# Minibinder edits against a phage head closure protein

The target was the phage head closure protein of Staphylococcus pettenkoferi.

Target sequence: MAYHFNNRIEILDIIESDGPEAGMSYEKVVAKPWADIKTLKGSEYIQSDLEVNEEPIRFIIRYRKGITTQQTVRYDGKRYNIKSVANDNGRNHTLTLFATTSE

Starting minibinder: SKLEILNEIEAIIRKVEIEGEKNGEKSEEYKQLLYEAPDKAWDVSVGKEDYDPKKESGRSYVKRLKRFVAEEKAQ

Backbone model:
């Protein structure tokens, strides 16, 4: 088995207020999947096109619909912006969420 | 659909119970099978049904999950 889904994460939609309080937003939890978490190692950083202040991470979850790059992952008190979603081998088995945070 | 998700949860419960009897509740496979269920239960309950392994045993959760599925199917 290549993956161990032992880390609970939250998938958030960011909802902007459409009222008189312009610029207000809130987070809505839309899923709480279990994930395997893979951080990039030094050699993988060299191959990536990340900015200096960005910290990359991969969240591997079981397949589900509705995950988009407009969403955020919350894990261990940090928020990670989803940059891409890969359906591993197109088999609807697992999704890899490539995400980044700047702190 | 809701019914399809509930049937999937029941299938997961059967696999979890078989694995638990065969290899015990501490096996990695037991845990991986069990963890398929909370996400589905969270979805179908609109966030009211969840599981925290730090506060509840897998066996207790399975009992509670069976009750949840039965109640939802009776609606």
């Amino acid at each position: 088995m290549a993956y161990h889904f032992n880390n609970r994460i939250e998938i958030l939609d960011i909802i902007e207020s459409d009222g008189p309080e312009a610029g207000m937003s809130y987070e809505k939890v839309v899923a709480k999947p279990w994930a395997d978490i893979k951080t990039l190692k030094g050699s993988e950083y060299i191959q990536s096109d990340l900015e200096v202040n960005e910290e990359p991470i991969r969240f591997i979850i079981r397949y589900r619909k509705g995950i988009t790059t407009q969403q955020t992952v919350r894990y261990d008190g940090k928020r990670y912006n989803i940059k891409s979603v890969a359906n591993d081998n197109g088999r609807n088995h697992t999704l890899t969420l490539f995400a980044t945070t700047s702190e | 659909s809701k019914l399809e998700i509930l049937n999937e949860i029941e299938a997961i419960i059967r696999k979890v119970e078989i694995e638990g009897e065969k290899n015990g509740e501490k096996s990695e496979e037991y845990k991986q099978l069990l963890y398929e269920a909370p996400d589905k239960a969270w979805d179908v309950s609109v966030g009211k049904e969840d599981y925290d392994p730090k506060k509840e045993s897998g066996r207790s959760y399975v009992k509670r999950l069976k009750r949840f599925v039965a109640e939802e199917k009776a609606q």

All structures and binding changes described here were predicted by computer, and none was measured experimentally.

## Q to W at position 32 and E to D at position 36

The first candidate changed Q to W at position 32 and E to D at position 36, both in the binder's second helix. It came out behind the starting design in the prediction, with no reliable placement on the target.

Binder Q32 had packed against target H4 and hydrogen-bonded to N6 and the F5 backbone, while its own backbone bonded to R62. Binder E36 had formed a salt bridge with that arginine. Tryptophan replaces a slim amide with a bulky ring, and aspartate shortens the acid's reach, so either edit could have been responsible.

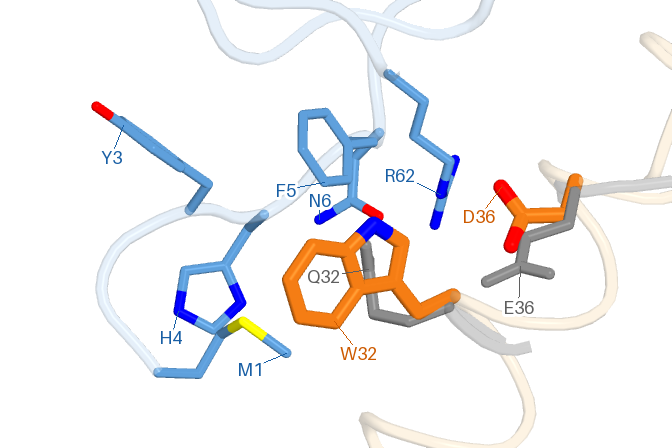
Q to W at position 32 and E to D at position 36 are overlaid on the earlier pose near target H4, F5, N6 and R62, with old side chains gray, new ones orange and target residues blue. Each close-up shows one of several predicted models, with close polar atoms joined by dashes; only those that persist from model to model count as bonds in the text.

## K to H at position 31

With K changed to H at position 31, the modelled interaction got weaker, and the binder's position became uncertain. This second-helix lysine had only grazed target N6, too marginal a contact to explain the loss. Histidine's lower helix propensity may have contributed.

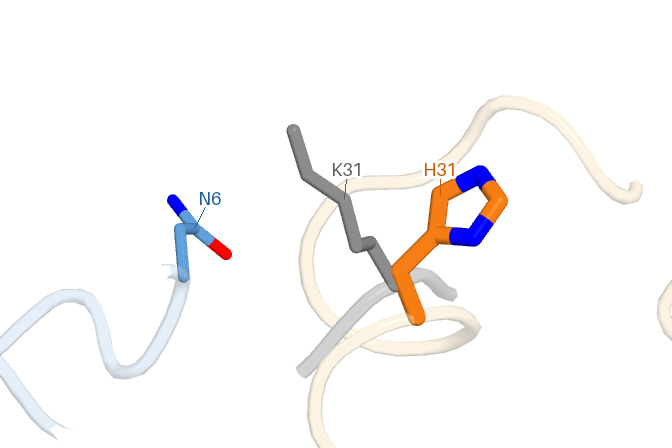
K to H at position 31 is shown beside target N6.

## D to S at position 43

Changing D to S at position 43 was computed to be unfavorable and left no dependable pose. The aspartate, late in the second helix, had formed a salt bridge with R64 in a target loop. Serine is shorter and neutral, so losing that charge pair was the likely cause.

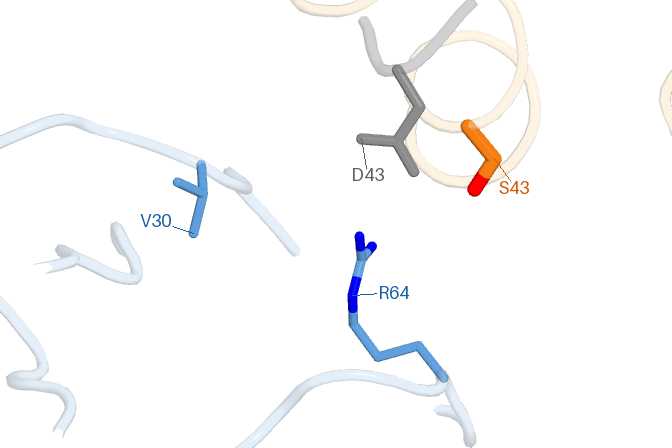
D to S at position 43 is shown with target V30 and R64.

## I to E at position 5

The candidate with I changed to E at position 5 came out ahead in the prediction and became the incumbent, the best design so far. Neither residue at this first-helix site made lasting contact with the target. Elsewhere, binder D39 switched its salt bridge from target R64 to R62 and gained a hydrogen bond to the W34 backbone. The benefit was presumably indirect, perhaps through that rearrangement or because an acid suits the start of a helix.

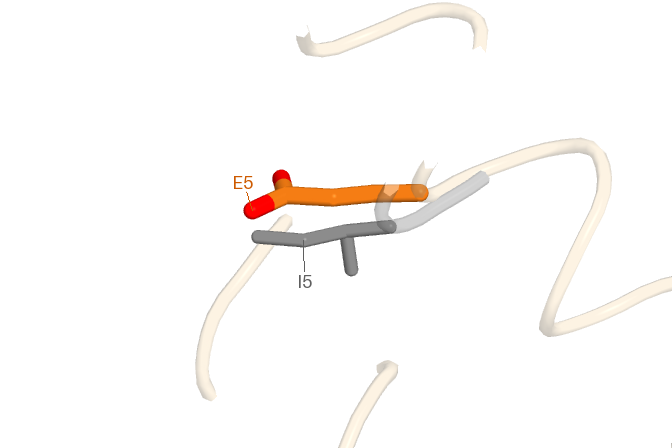
I to E at position 5 is shown, with no target residue close enough to draw.

## E to N at position 36 and Y to R at position 51

Combining E to N at position 36 with Y to R at position 51 made the modelled interaction much weaker, and no convincing complex emerged. In the incumbent, E36 lay against target R62, and the backbone of loop residue Y51 hydrogen-bonded to target R8. One edit removed a negative charge beside an arginine, while the other added a positive charge near another. Both plausibly suited this basic surface poorly, but their effects could not be separated.

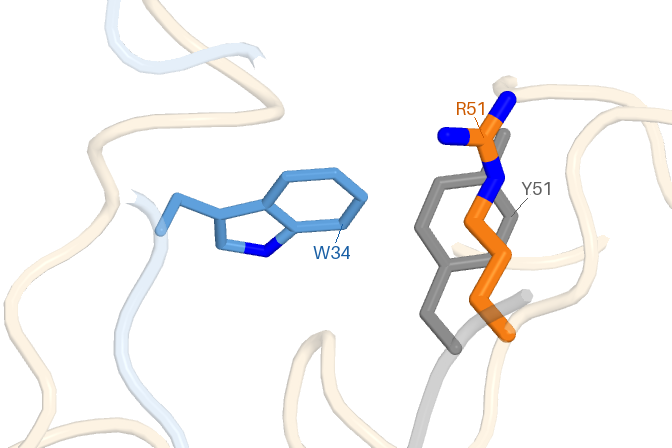
Y to R at position 51 is overlaid on the earlier pose near target W34.

## Q to L at position 32

On its own, Q to L at position 32 fell far behind the incumbent in the prediction, and the binder could not be placed reliably. Leucine is close to glutamine in size but cannot make the side-chain hydrogen bonds to target N6 and the F5 backbone. This suggested that the site needed the polar amide and that filling the space was not enough.

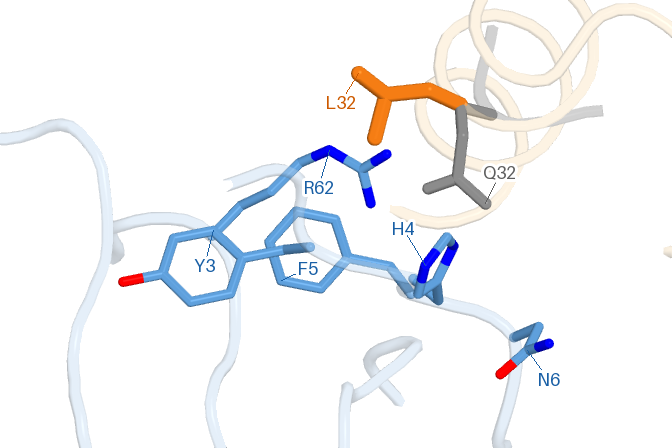
Q to L at position 32 is shown among target Y3, H4, F5, N6 and R62.

## Q to D at position 32 and D to E at position 39

The pairing of Q to D at position 32 and D to E at position 39 was computed to be highly unfavorable, with no trustworthy pose. Binder D39 had packed on target P33 and bonded to R62 and the W34 backbone, and glutamate kept its charge. Aspartate at position 32, however, lost both glutamine's reach and its hydrogen-bond donor. That made it the likelier cause, although this candidate did not isolate it.

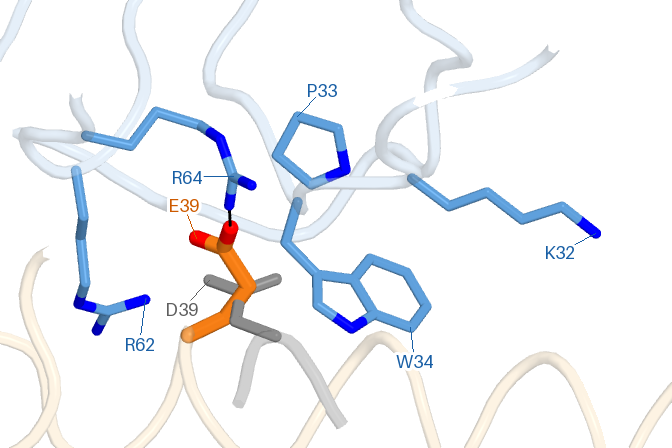
D to E at position 39 is shown with target K32, P33, W34, R62 and R64.

## R to E at position 14

Changing R to E at position 14 left the prediction essentially unchanged, and the incumbent stayed. Neither side chain at this first-helix position engaged the target consistently, which probably explained why a charge reversal was tolerated. Added negative charge was thus no general route to improvement.

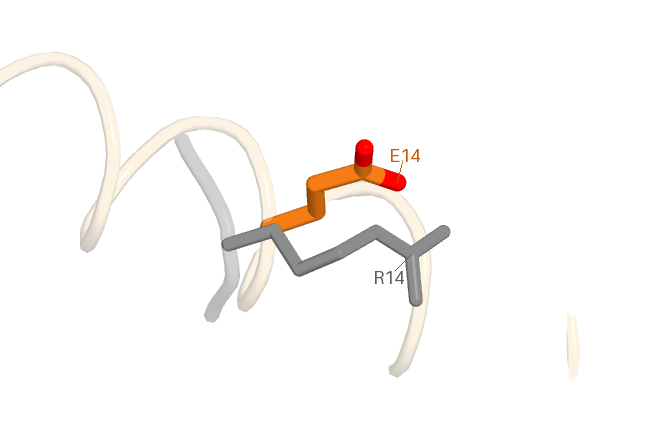
R to E at position 14 is shown, with no target residue in drawing range.

## D to Q at position 50

The modelled interaction got far weaker with D changed to Q at position 50, and the binding mode became uncertain. From the loop after the second helix, D50 had formed salt bridges with target R8 and K32. Glutamine can hydrogen-bond but cannot balance their charges, so the aspartate appeared to anchor this end of the interface.

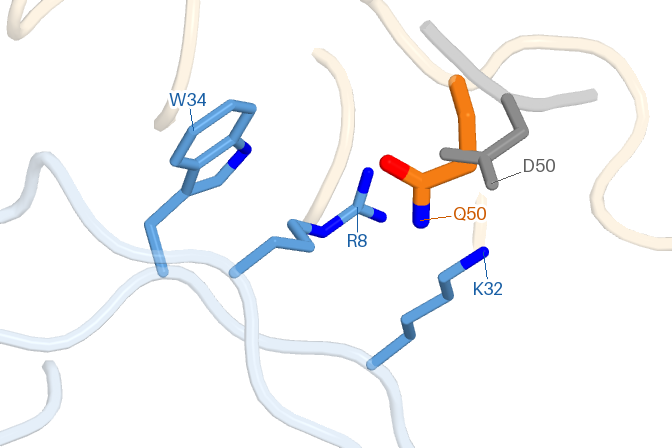
D to Q at position 50 is overlaid on the earlier pose with target R8, K32 and W34.

## Y to W at position 35

The candidate carrying Y to W at position 35 came out far behind in the prediction and found no dependable placement. Binder Y35, in the middle of the second helix, had packed against target strand residues N6 and W34, with a hydrogen bond from its backbone to W34. Tryptophan is also aromatic, but its wider ring system may not have fitted there.

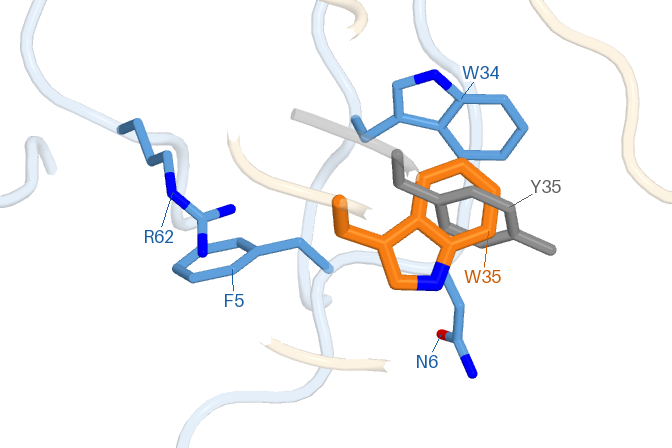
Y to W at position 35 is shown with target F5, N6, W34 and R62.

## S to E at position 1 and D to E at position 39

Together, S to E at position 1 and D to E at position 39 strengthened the modelled interaction, and both were carried into the new incumbent. The binder's first residue had no stable target contact before or after. E39 kept the aspartate's contacts with target P33, R62 and the W34 backbone, and its longer chain also packed against W34. The gain could not be assigned to either edit, but glutamate was evidently tolerated at position 39, which pointed again to position 32 for the earlier pair's loss.

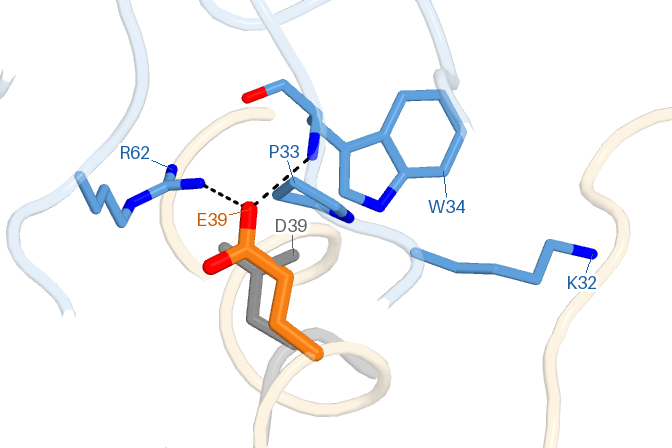
D to E at position 39 is shown beside target K32, P33, W34 and R62.

## E to P at position 36 and Y to N at position 51

Introducing E to P at position 36 with Y to N at position 51 was computed to be very unfavorable, leaving the complex poorly defined. Proline removed the acid that lay against target R62 and could have kinked the binding helix. Y51 had bonded to target R8 through its backbone, which asparagine retains, though the smaller side chain might have altered the loop. Neither edit was tested alone.

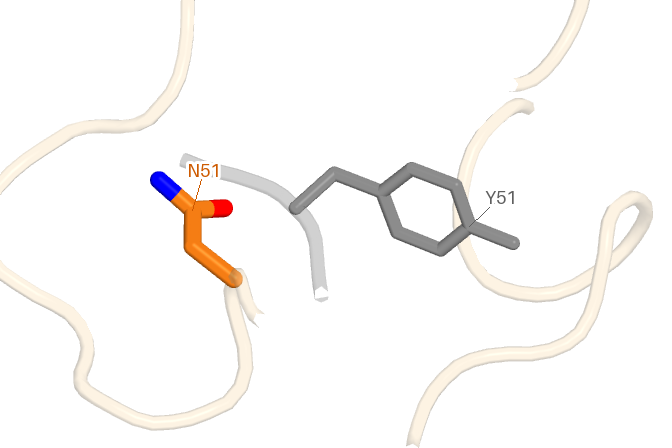
Y to N at position 51 is overlaid on the earlier pose, with no target residue near enough to draw.

## E to Y at position 39

Changing E to Y at position 39 sharply weakened the modelled interaction, and no reliable pose remained. Tyrosine could not reproduce the salt bridge to target R62, and its ring may have crowded P33 and W34, where the glutamate had packed. The site appeared to call for an acid.

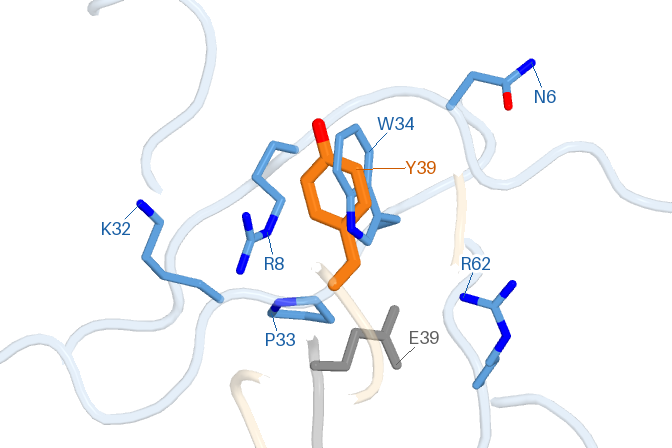
E to Y at position 39 is overlaid on the earlier pose near target K32, P33, W34 and R62.

## P to S at position 38

The edit P to S at position 38 was computed to be favorable and was kept in the incumbent. The proline, within the second helix, had only brushed target R8 and W34, whereas serine hydrogen-bonded to W34. Binder Q32 stopped packing on target H4, and binder Y35 lost its backbone bond to W34. The new hydrogen bond, perhaps aided by the removal of a helix-straining proline, seemed to outweigh those losses.

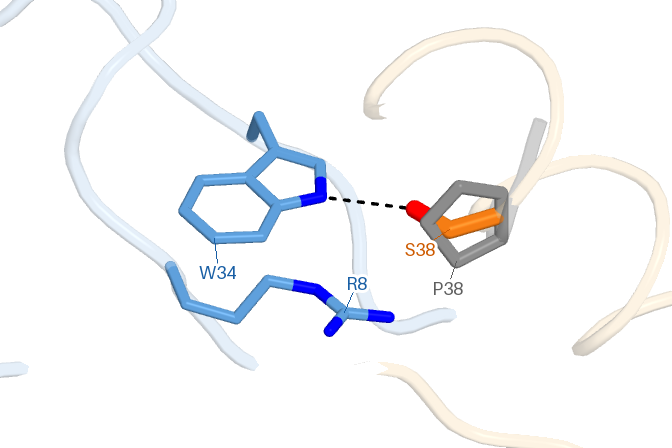
P to S at position 38 is shown with target R8 and W34.

## E to D at position 39

Reverting E to D at position 39 came out about level in the prediction, so the incumbent kept its glutamate. Aspartate held the contacts with target P33, R62 and the W34 backbone. Its packing on W34 disappeared, as did that of binder Y35 on target N6. Charge therefore seemed to matter more than length, casting doubt on extra packing as the source of the earlier gain.

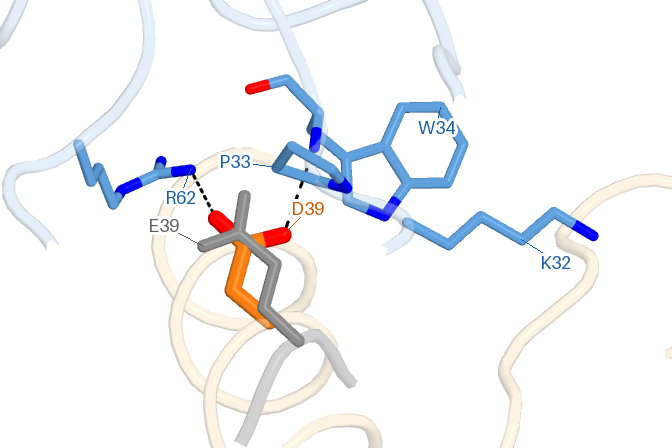
E to D at position 39 is shown with target K32, P33, W34 and R62.

## E to D at position 39 and V to E at position 46

A candidate combining E to D at position 39 with V to E at position 46 was computed to be neutral and was not adopted. The contacts shifted just as they had with the aspartate alone. Position 46, in a binder loop, had no persistent target contact as either residue, so its new charge apparently went unused.

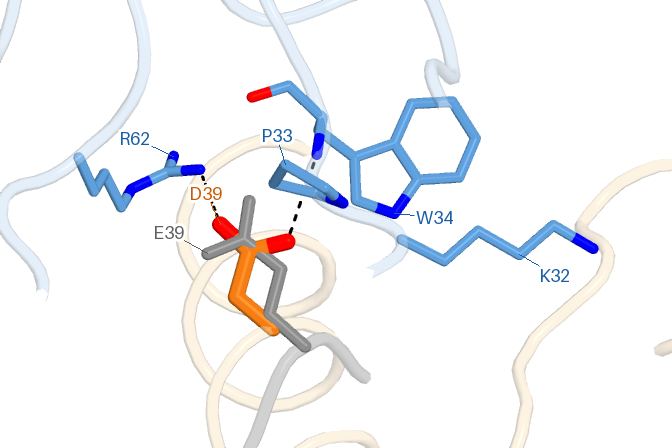
E to D at position 39 is shown near target K32, P33, W34 and R62.

## G to A at position 20 and E to D at position 39

The modelled interaction held steady with G to A at position 20 and E to D at position 39, and the incumbent remained. Aspartate again kept the salt bridge to target R62 while giving up packing on W34. Alanine generally suits helices better than glycine, but this first-helix site did not engage the target in either form.

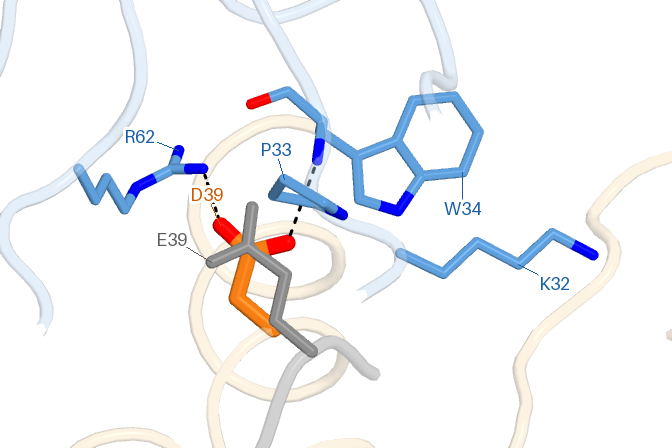
E to D at position 39 is drawn alongside target K32, P33, W34 and R62.

## E to Q at position 39 and W to M at position 42

Changing E to Q at position 39 and W to M at position 42 put the candidate far behind in the prediction, without a credible pose. Glutamine lacked the charge that had paired with target R62. Binder W42 had covered target V29, V30, A31 and K32 with a broad, flat ring that flexible methionine could hardly match. Either loss, or both, could have accounted for the result.

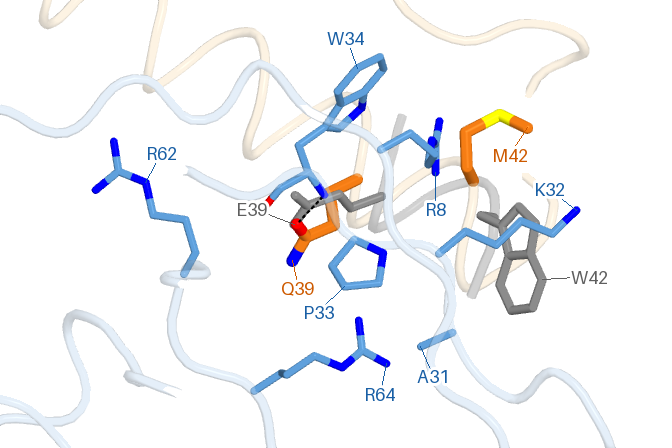
E to Q at position 39 and W to M at position 42 are shown with target A31, K32, P33, W34 and R62.

## G to A at position 20

Alone, G to A at position 20 made no appreciable difference to the prediction and was not retained. The site again had no lasting target contact. Binder K31 gained a hydrogen bond to target N6, but this brought no evident benefit.

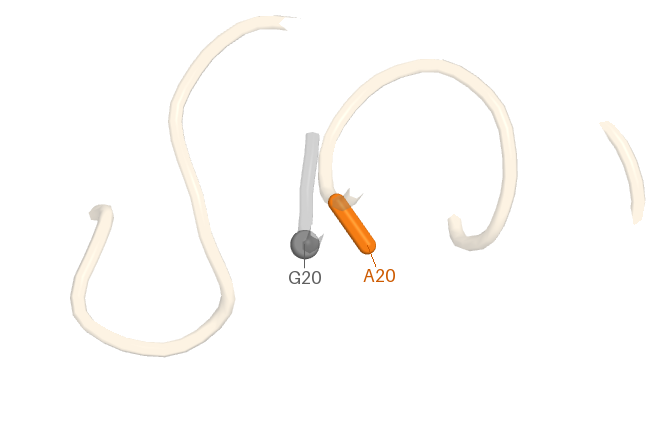
G to A at position 20 is shown, with no target residue close enough to appear.

## The best design and the target's preferences

The best design carried S to E at position 1, I to E at position 5, P to S at position 38 and D to E at position 39. It came out far ahead of the start in the prediction, with a confidently modelled interface.

Final sequence: EKLEELNEIEAIIRKVEIEGEKNGEKSEEYKQLLYEASEKAWDVSVGKEDYDPKKESGRSYVKRLKRFVAEEKAQ

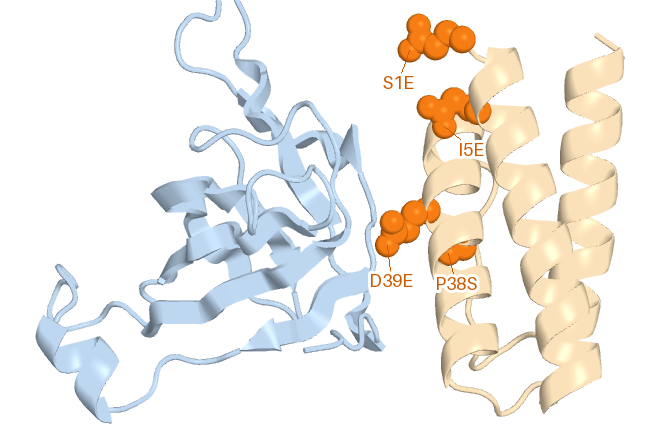
The whole final complex is shown with the target pale blue, the binder pale orange and the side chains that differ from the start as orange spheres.

The predictions favored a binder that met the target's basic residues with well-placed acids from its second helix and the following loop. These were D or E at position 39 for target R62, D43 for R64, and D50 for R8 and K32. They also favored glutamine at binder position 32, bonding to target N6 and R62, and serine over proline at position 38, bonding to W34. Tyrosine was preferred to tryptophan at position 35, against target N6 and W34.

Binder W42 on target V29 through K32, E36 on R62 and Y51 at R8 appeared worth keeping, although each was changed only alongside another edit. Binder E28 on target H4 and P53 on W34 were never varied. Away from the interface, E was favored over I at position 5, while edits at positions 14, 20 and 46 made little difference.

The predictions argued against neutralizing the salt-bridging acids, replacing the amide at position 32, putting histidine at position 31, or introducing larger rings at positions 35 and 39.